The target was a fimbrial-type adhesion domain-containing protein from Enterobacteriaceae.

Target sequence: MKKKLTCLVFPALLLASSFCAEASTEDQSATLSISGAVVADADALCNISAKASAIYLRGDISNLINLGEVANNMTFVPLTIQGNEACVSQLKEGRFSYKFVGVADSIEGKALANASEGDSAAQGVAIGLFDDEGRPIDINHTVVLASQNRAQGIGFQVVKLNGKVATAGTVHGVLTIDVERL

Starting binder sequence: SFRFVNSAEVTEISSDGDRVRYRLRIKQTLLDENGEVLLQIRDVNEFTAPKGAEFLFYFEDNILKAKRIR

Backbone model:
Amino acid sequence: MKKKLTCLVFPALLLASSFCAEASTEDQSATLSISGAVVADADALCNISAKASAIYLRGDISNLINLGEVANNMTFVPLTIQGNEACVSQLKEGRFSYKFVGVADSIEGKALANASEGDSAAQGVAIGLFDDEGRPIDINHTVVLASQNRAQGIGFQVVKLNGKVATAGTVHGVLTIDVERL
Amino acid sequence: SFRFVNSAEVTEISSDGDRVRYRLRIKQTLLDENGEVLLQIRDVNEFTAPKGAEFLFYFEDNILKAKRIR
């Protein structure tokens, strides 16, 4: 299945050619049109693919792990870096890392806060973040080096916050994955 | 079922004669059945092209590609 990333840069240029392009040195909105001949075949063109058709977090309130413990029932979302030959070369050189960004829990600042609201919301819990081996990742701070040689991704599991009484309910959160070039 | 929504933004970083360096910012957003955001992936590519170059960015077999259209 082909995903179309529609990145249209509107052409705007002097009418000296059959192509119009606009290159602005200021702010940019949703799209810019770039037209002309391609010359930079050596530039890395990469994308990150997350293999997820659904992310459901389930937990038995009587059997939650505590924040800081190793995951035992995480939902794992694999991440892969793919691209042209230059991109693959940069990946082999260790030029990529992941940072996991979001609203941190208010107790320890290490897990993703539960953004679910109202009477149905689970209390005393957060969404723990984990690597492929089930080791905890600190939100906003931990940087994970991307590699071809091991499974890469992010695991999610509901965790109990220290000093809180966990209650059953809904769990929701938004995680942003920032891909950084080294 | 959940779905990805993609967006991209291109900005000019610098220019040198008839060559322009661009930054392509890509955001992939996973939405749940109710349209609530669950996951965002933010990535940056840089490339150099002649002034006036026009590209279509697309995914083929989950690999980001660029095709010159003008």
């Amino acid at each position: 299945m082909k995903k179309k990333l529609t990145c249209l840069v509107f052409p705007a240029l002097l009418l000296a050619s059959s192509f119009c392009a606009e290159a602005s040195t200021e702010d940019q909105s949703a799209t810019l049109s770039i037209s002309g001949a391609v010359v930079a075949d050596a530039d890395a063109l990469c994308n990150i693919s997350a293999k997820a058709s659904a992310i459901y977090l389930r937990g038995d309130i009587s059997n939650l792990i505590n924040l800081g413990e190793v995951a035992n029932n995480m939902t794992f979302v694999p991440l892969t870096i793919q691209g042209n030959e230059a991109c693959v070369s940069q990946l082999k050189e260790g030029r990529f890392s992941y940072k996991f960004v979001g609203v941190a829990d208010s107790i320890e600042g290490k897990a993703l806060a539960n953004a679910s609201e109202g009477d149905s919301a689970a209390q005393g819990v957060a969404i723990g973040l984990f690597d492929d081996e089930g080791r905890p990742i600190d939100i906003n701070h931990t940087v994970v080096l991307a590699s071809q040689n091991r499974a890469q991704g992010i695991g999610f599991q509901v965790v109990k916050l220290n000093g809180k009484v966990a209650t059953a309910g809904t769990v929701h959160g938004v995680l942003t994955i920032d891909v950084e070039r080294l | 079922s959940f779905r990805f929504v993609n967006s991209a933004e291109v900005t000019e970083i610098s220019s040198d004669g008839d060559r322009v360096r661009y930054r392509l910012r890509i955001k992939q957003t996973l939405l749940d059945e109710n349209g609530e955001v669950l996951l965002q992936i933010r990535d940056v590519n840089e490339f150099t092209a002649p002034k006036g170059a026009e590209f279509l960015f697309y995914f083929e077999d989950n690999i980001l590609k660029a095709k010159r259209i003008r």

All structures were computer models, and their effects on binding were predicted rather than measured.

The first design changed the binder's third strand, Q to K at position 40 and R to E at position 42. Both residues had paired with the target's backbone, while Q40 hydrogen-bonded to target T176 and R42 formed a salt bridge with target D178. Against the starting sequence, predicted binding was worse. Backbone pairing survived, but both side-chain bonds disappeared. Placing a negative charge near D178 plausibly hurt, although the two mutations were not separated.

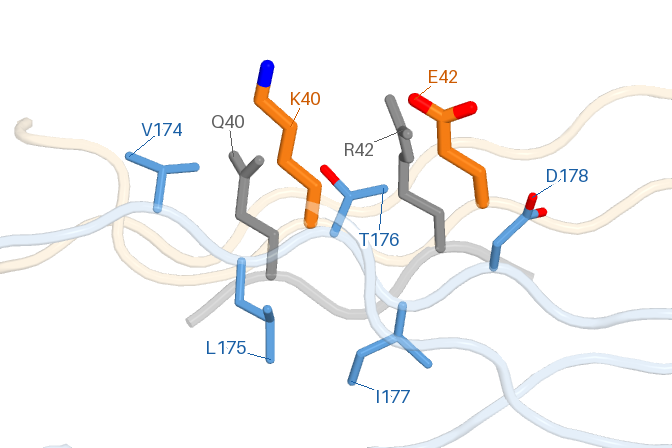
Q to K at position 40 and R to E at position 42 beside target V174 through D178, with old side chains gray, new ones orange and target residues blue. Only one of the repeated predictions is pictured each time, with dashes for its possible hydrogen bonds; the text follows the consensus of the predictions, so the two can differ.

The next mutation, R to Y at position 70, replaced the binder's last residue, which had no steady target contact. The variant was expected to bind about as well as the parent sequence. The tyrosine likewise found no partner.

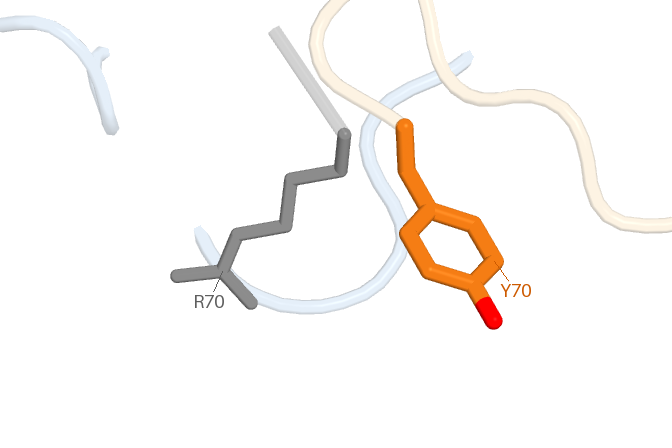
R to Y at position 70, with the old binder overlaid on the new pose and no target residue near enough to draw.

Another design combined D to Y at position 43 with N to Q at position 45. Binder D43 had lain against target I48 and V179 and formed a salt bridge with R181; N45 had touched target L45 and hydrogen-bonded to R181 and the C46 backbone. Modelled binding was judged equivalent. Q45 additionally reached target L32 and the A44 backbone, but both positions gave up their bonds to R181. Gains and losses may have cancelled.

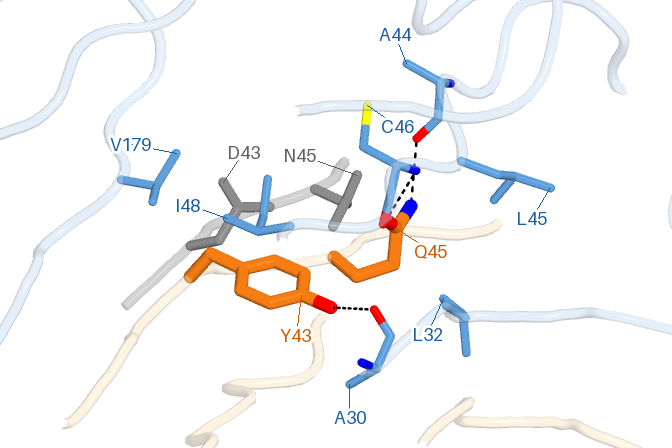
D to Y at position 43 and N to Q at position 45, near target L32, A44, L45, C46, I48 and V179.

Two binder residues without steady target contacts were then changed, T to V at position 11 and E to D at position 54. The predicted outcome was essentially no change. Neither replacement engaged the target, and the parent sequence was kept.

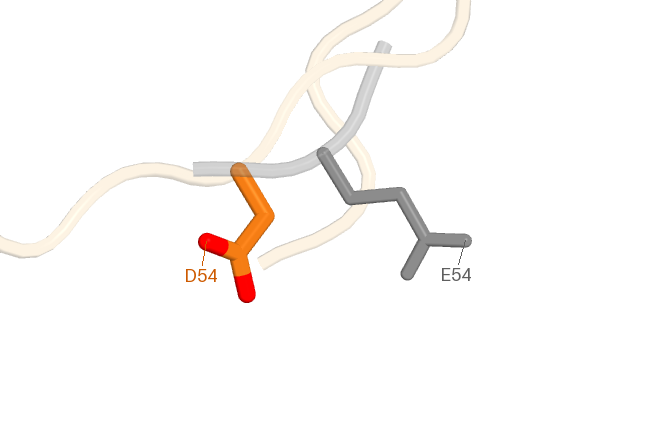
E to D at position 54, with the old binder overlaid and no target residue within drawing range.

The mutation E to L at position 9 altered a first-strand residue that also lacked a regular partner. Computed binding matched that of the parent sequence. The leucine only grazed target S18 and C20, probably burying too little surface to matter.

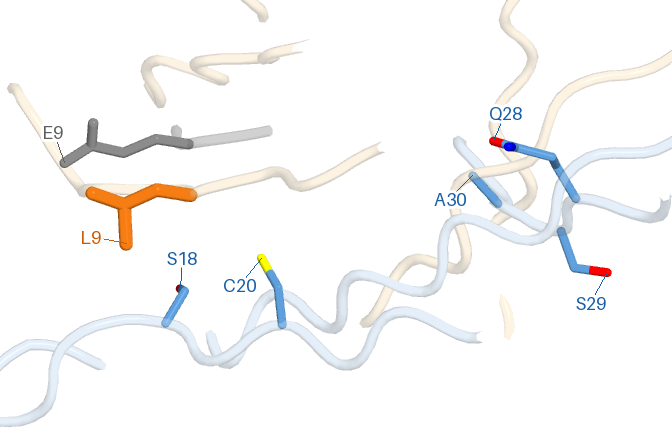
E to L at position 9, with target S18, C20, Q28, S29 and A30.

Next came F to W at position 4 and E to R at position 36. F4, in the first strand, had brushed target K3, A50 and A52, and the loop residue E36 had scarcely reached target H172. This variant was predicted to bind better. W4 settled against A50 and hydrogen-bonded to the A52 backbone, something tryptophan's ring NH allows and phenylalanine's ring does not. R36 rested on H172. Either or both could have helped, and the pair entered the parent sequence.

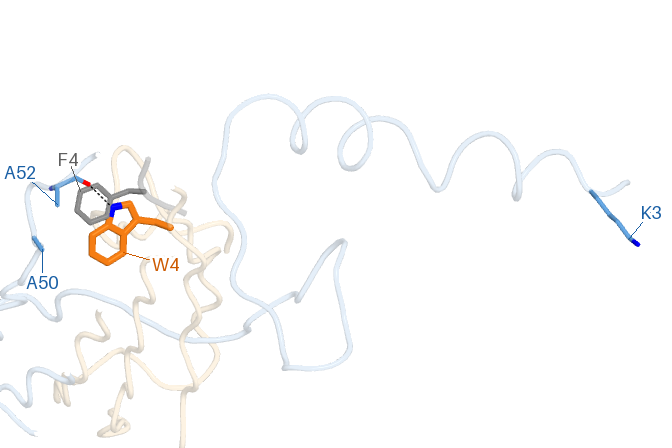
F to W at position 4, beside target K3, A50 and A52.

The following design joined Q to K at position 40 with D to G at position 43. Q40 had hydrogen-bonded to target T176, and binder D43 had contacted target V179 and R181. Its modelled binding was judged far worse. K40 again lost the T176 hydrogen bond, while G43 lost the salt bridge and only skimmed I48 and V179. Glycine removes packing surface and tends to destabilize strands, but its share of the damage was not isolated.

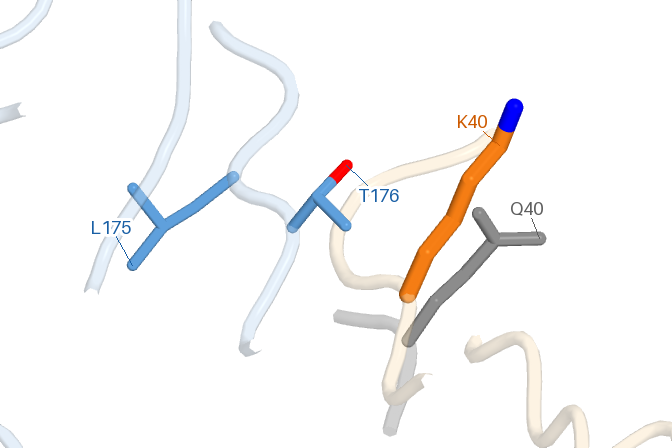
Q to K at position 40, beside target L175 and T176.

The mutation D to Y at position 43 was then made alone, replacing the aspartate that touched target V179 and paired with R181. The predicted result was an improvement. Y43 lay across target N47, I48 and V179 and hydrogen-bonded to N47. A broad ring with a polar tip apparently suited this partly hydrophobic patch enough to outweigh the lost salt bridge, and it was carried forward. Its earlier neutral showing might have reflected the accompanying Q45 or the different parent sequence.

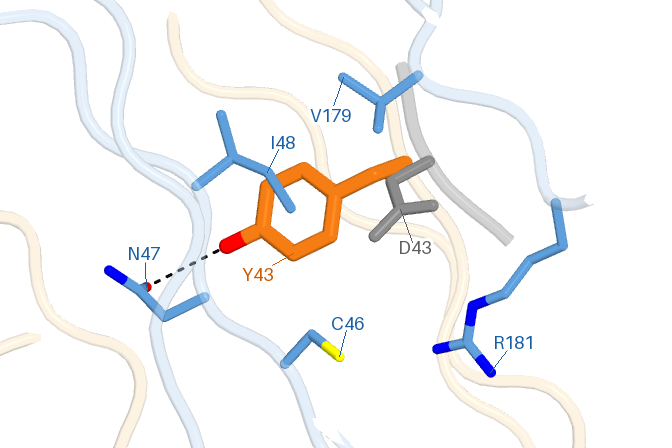
D to Y at position 43, among target C46, N47, I48, V179 and R181.

A binder loop residue with no lasting target contact was mutated next, G to R at position 52. Predicted binding stayed level with the parent sequence. Despite its length, arginine made no steady contact either.

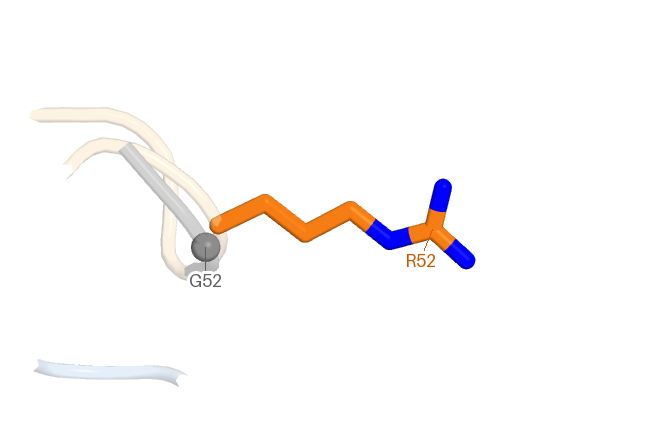
G to R at position 52, with the old binder overlaid and no target residue close enough to show.

One design paired F to Y at position 2 with Y to W at position 43. F2 had covered target S53 through Y56, and Y43 had spanned N47, I48 and V179. The variant was expected to bind less well. Y2 gained a hydrogen bond to the target's I55 backbone but left S53 and Y56, and binder L30 lost I55. W43 reached target C46 but lacked the hydrogen bond to N47. Either larger side chain could have spoiled the fit.

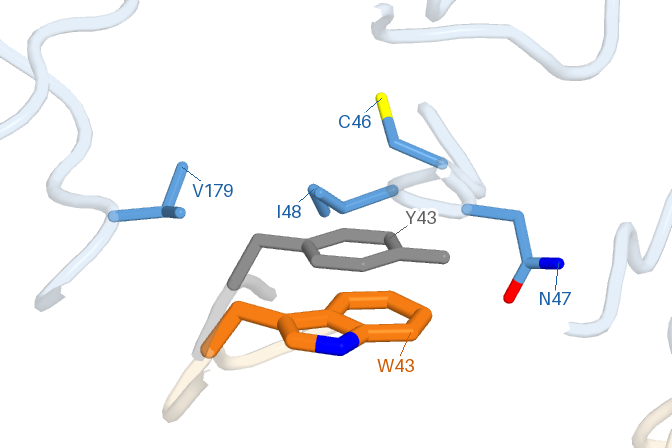
Y to W at position 43, beside target C46, N47, I48 and V179.

The mutation A to I at position 66 enlarged a fifth-strand residue that had no steady target contact. Computed binding was judged about equal to that of the parent sequence. The isoleucine met target I34 without evident benefit and was not kept at this stage.

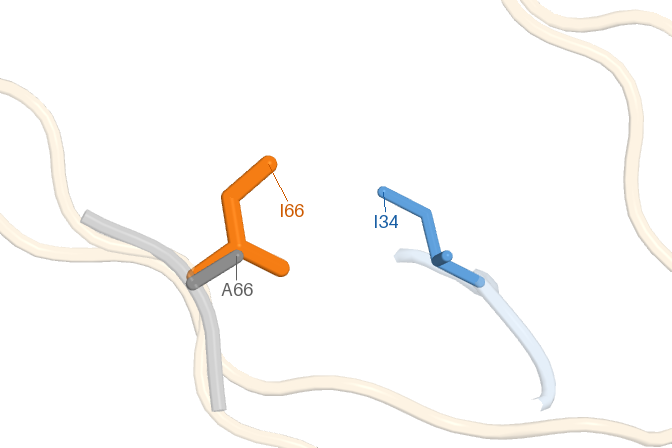
A to I at position 66 near target I34, with the old binder overlaid.

Another mutation, I to Y at position 41, replaced a third-strand residue nestled against target I48, A50 and I177. The predicted outcome was a large decline. Y41 kept those neighbours, added S49 and hydrogen-bonded to the A50 backbone. However, binder F2 and L30 lost target I55, and binder E33 lost its hydrogen bond to Y56. The ring was probably too bulky for this hydrophobic site and displaced the neighbouring part of the interface.

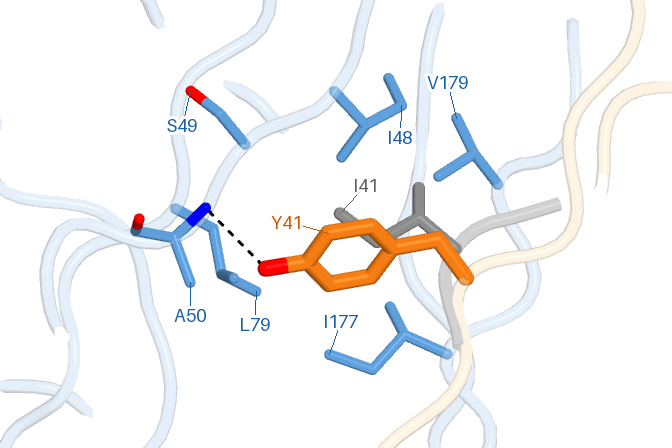
I to Y at position 41, among target I48, S49, A50, L79, I177 and V179.

The next design combined V to P at position 37 with A to I at position 66. V37, in the loop before the third strand, had rested on target V174, while A66 had no regular partner. Modelled binding was better than for the parent sequence. P37 retained V174 and gained a backbone hydrogen bond to target H172, which binder L38 now also touched. I66 made no steady contact and had been neutral alone, so proline probably supplied the gain, perhaps by stiffening the loop in a suitable shape. Both mutations were carried forward.

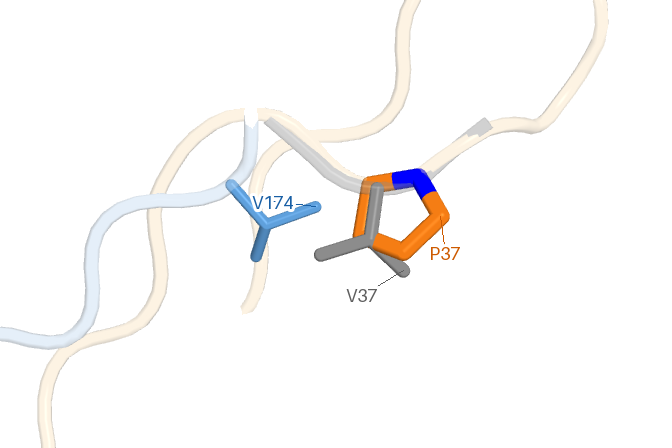
V to P at position 37 beside target V174, with the old binder overlaid.

Then came Y to N at position 43 and N to L at position 45. Y43 had engaged target N47, I48 and V179; N45 had touched target L45 and hydrogen-bonded to C46 and R181. Weaker binding was predicted for this variant. N43 took over hydrogen bonds to C46 and R181 but abandoned N47, while the new leucine offered only packing. Losing the ring, the polar group at position 45, or both could explain the result.

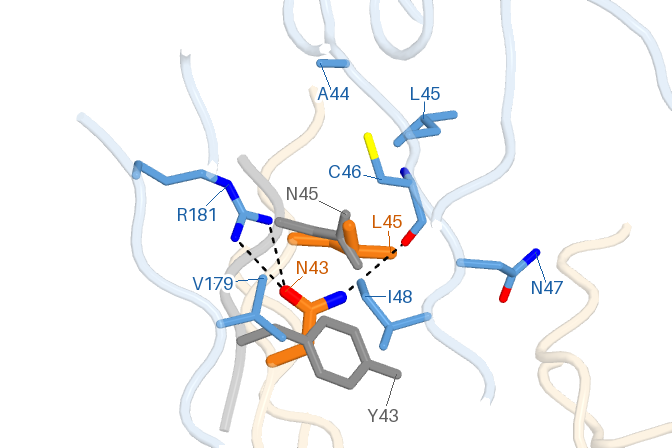
Y to N at position 43 and N to L at position 45, with target A44 through I48, V179 and R181.

The mutation F to H at position 2 exchanged the ring lying on target A54, I55 and Y56. Its computed binding was judged equivalent. H2 kept these contacts and hydrogen-bonded to the I55 backbone, although binder E33 lost its bond to Y56. A smaller, more polar ring thus seemed tolerable, but F2 stayed.

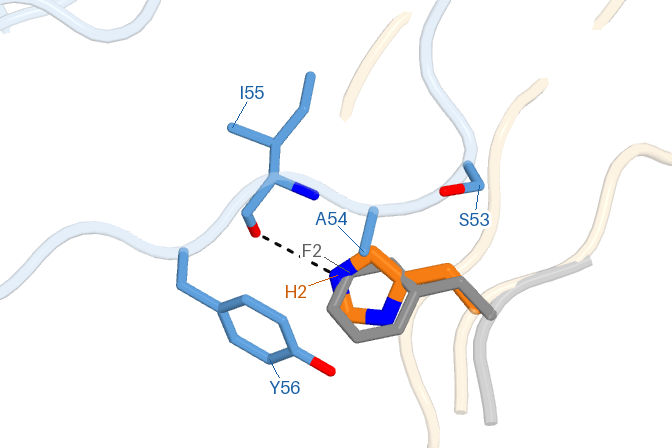
F to H at position 2 beside target S53 through Y56, with the old binder overlaid.

Two positions were returned to their starting residues, W to F at position 4 and P to V at position 37. W4 had engaged target A50 and A52, and P37 had engaged H172 and V174. The predicted outcome was a decline. The hydrogen bonds to A52 and H172 vanished, F4 only brushed A50, and binder L38 left H172. This supported the value of the two residues together, without apportioning it.

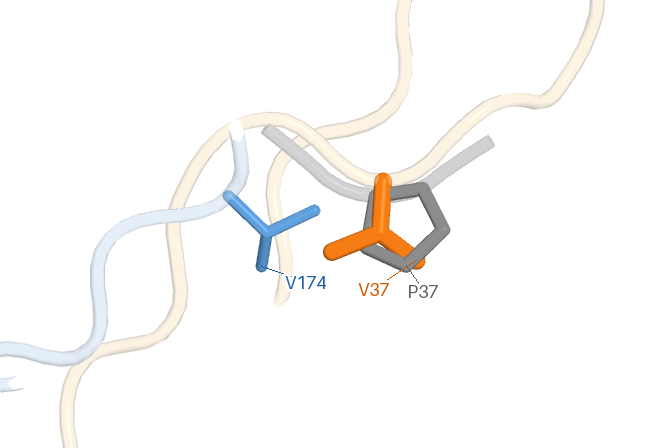
P to V at position 37 beside target V174, with the old binder overlaid.

The mutation Y to P at position 43 removed the ring spanning target N47, I48 and V179. Against the parent sequence, predicted binding was far worse. P43 touched only I48, and binder R42 lost its backbone pairing with V179. Proline lacks a backbone NH and fits poorly within strands, so it probably disrupted the strand as well as removing the ring's contacts.

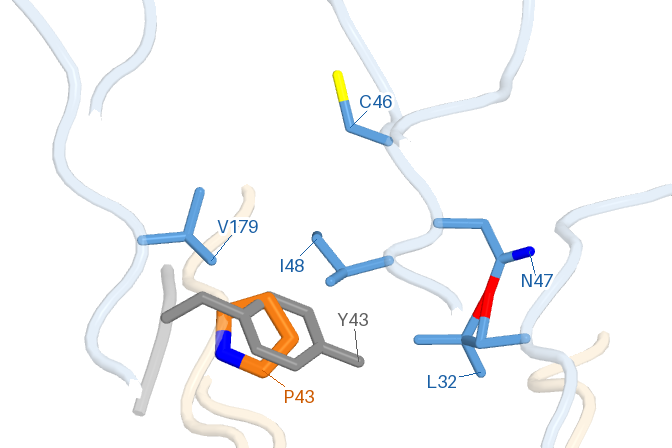
Y to P at position 43, with target L32, C46, N47, I48 and V179.

The best design carried W4, R36, P37, Y43 and I66. It was predicted to bind far better than the starting sequence, and its interface was modelled with confidence.

Final binder sequence: SFRWVNSAEVTEISSDGDRVRYRLRIKQTLLDENGRPLLQIRYVNEFTAPKGAEFLFYFEDNILKIKRIR

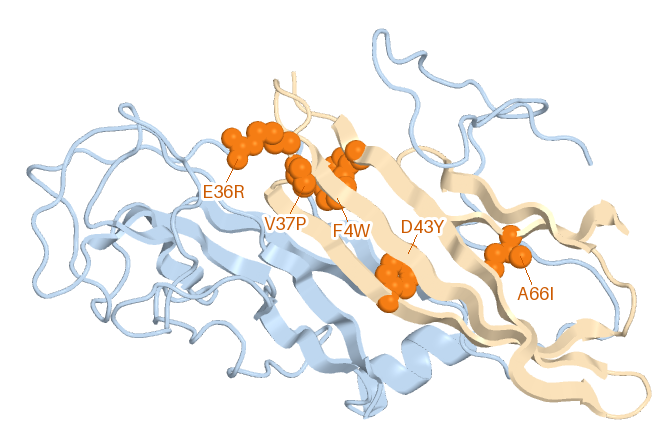
The final complex, with the target pale blue, the binder pale orange and the mutated side chains as orange spheres.

The predictions favored a binder whose third strand, around positions 38 to 44, paired with the target's backbone from L175 to R181. Along it, they favored a compact hydrophobic residue at position 41 against I48, A50 and I177, and tyrosine at position 43 across N47, I48 and V179. The best design also retained Q40 on T176, the positive R42 opposite D178, and the polar N45 bonding to C46 and R181, though these were only ever changed alongside other residues.

Around the strand, the models favored proline at position 37 near target H172 and V174, the combination of W4 at A50 and R36 at H172, and a modest ring such as phenylalanine or histidine at position 2. They argued most clearly against a bulky ring at position 41 and proline at position 43, and less directly against glycine at 43 or an acid at 42. Mutations at the binder's margins, or away from the interface, offered no predicted gain.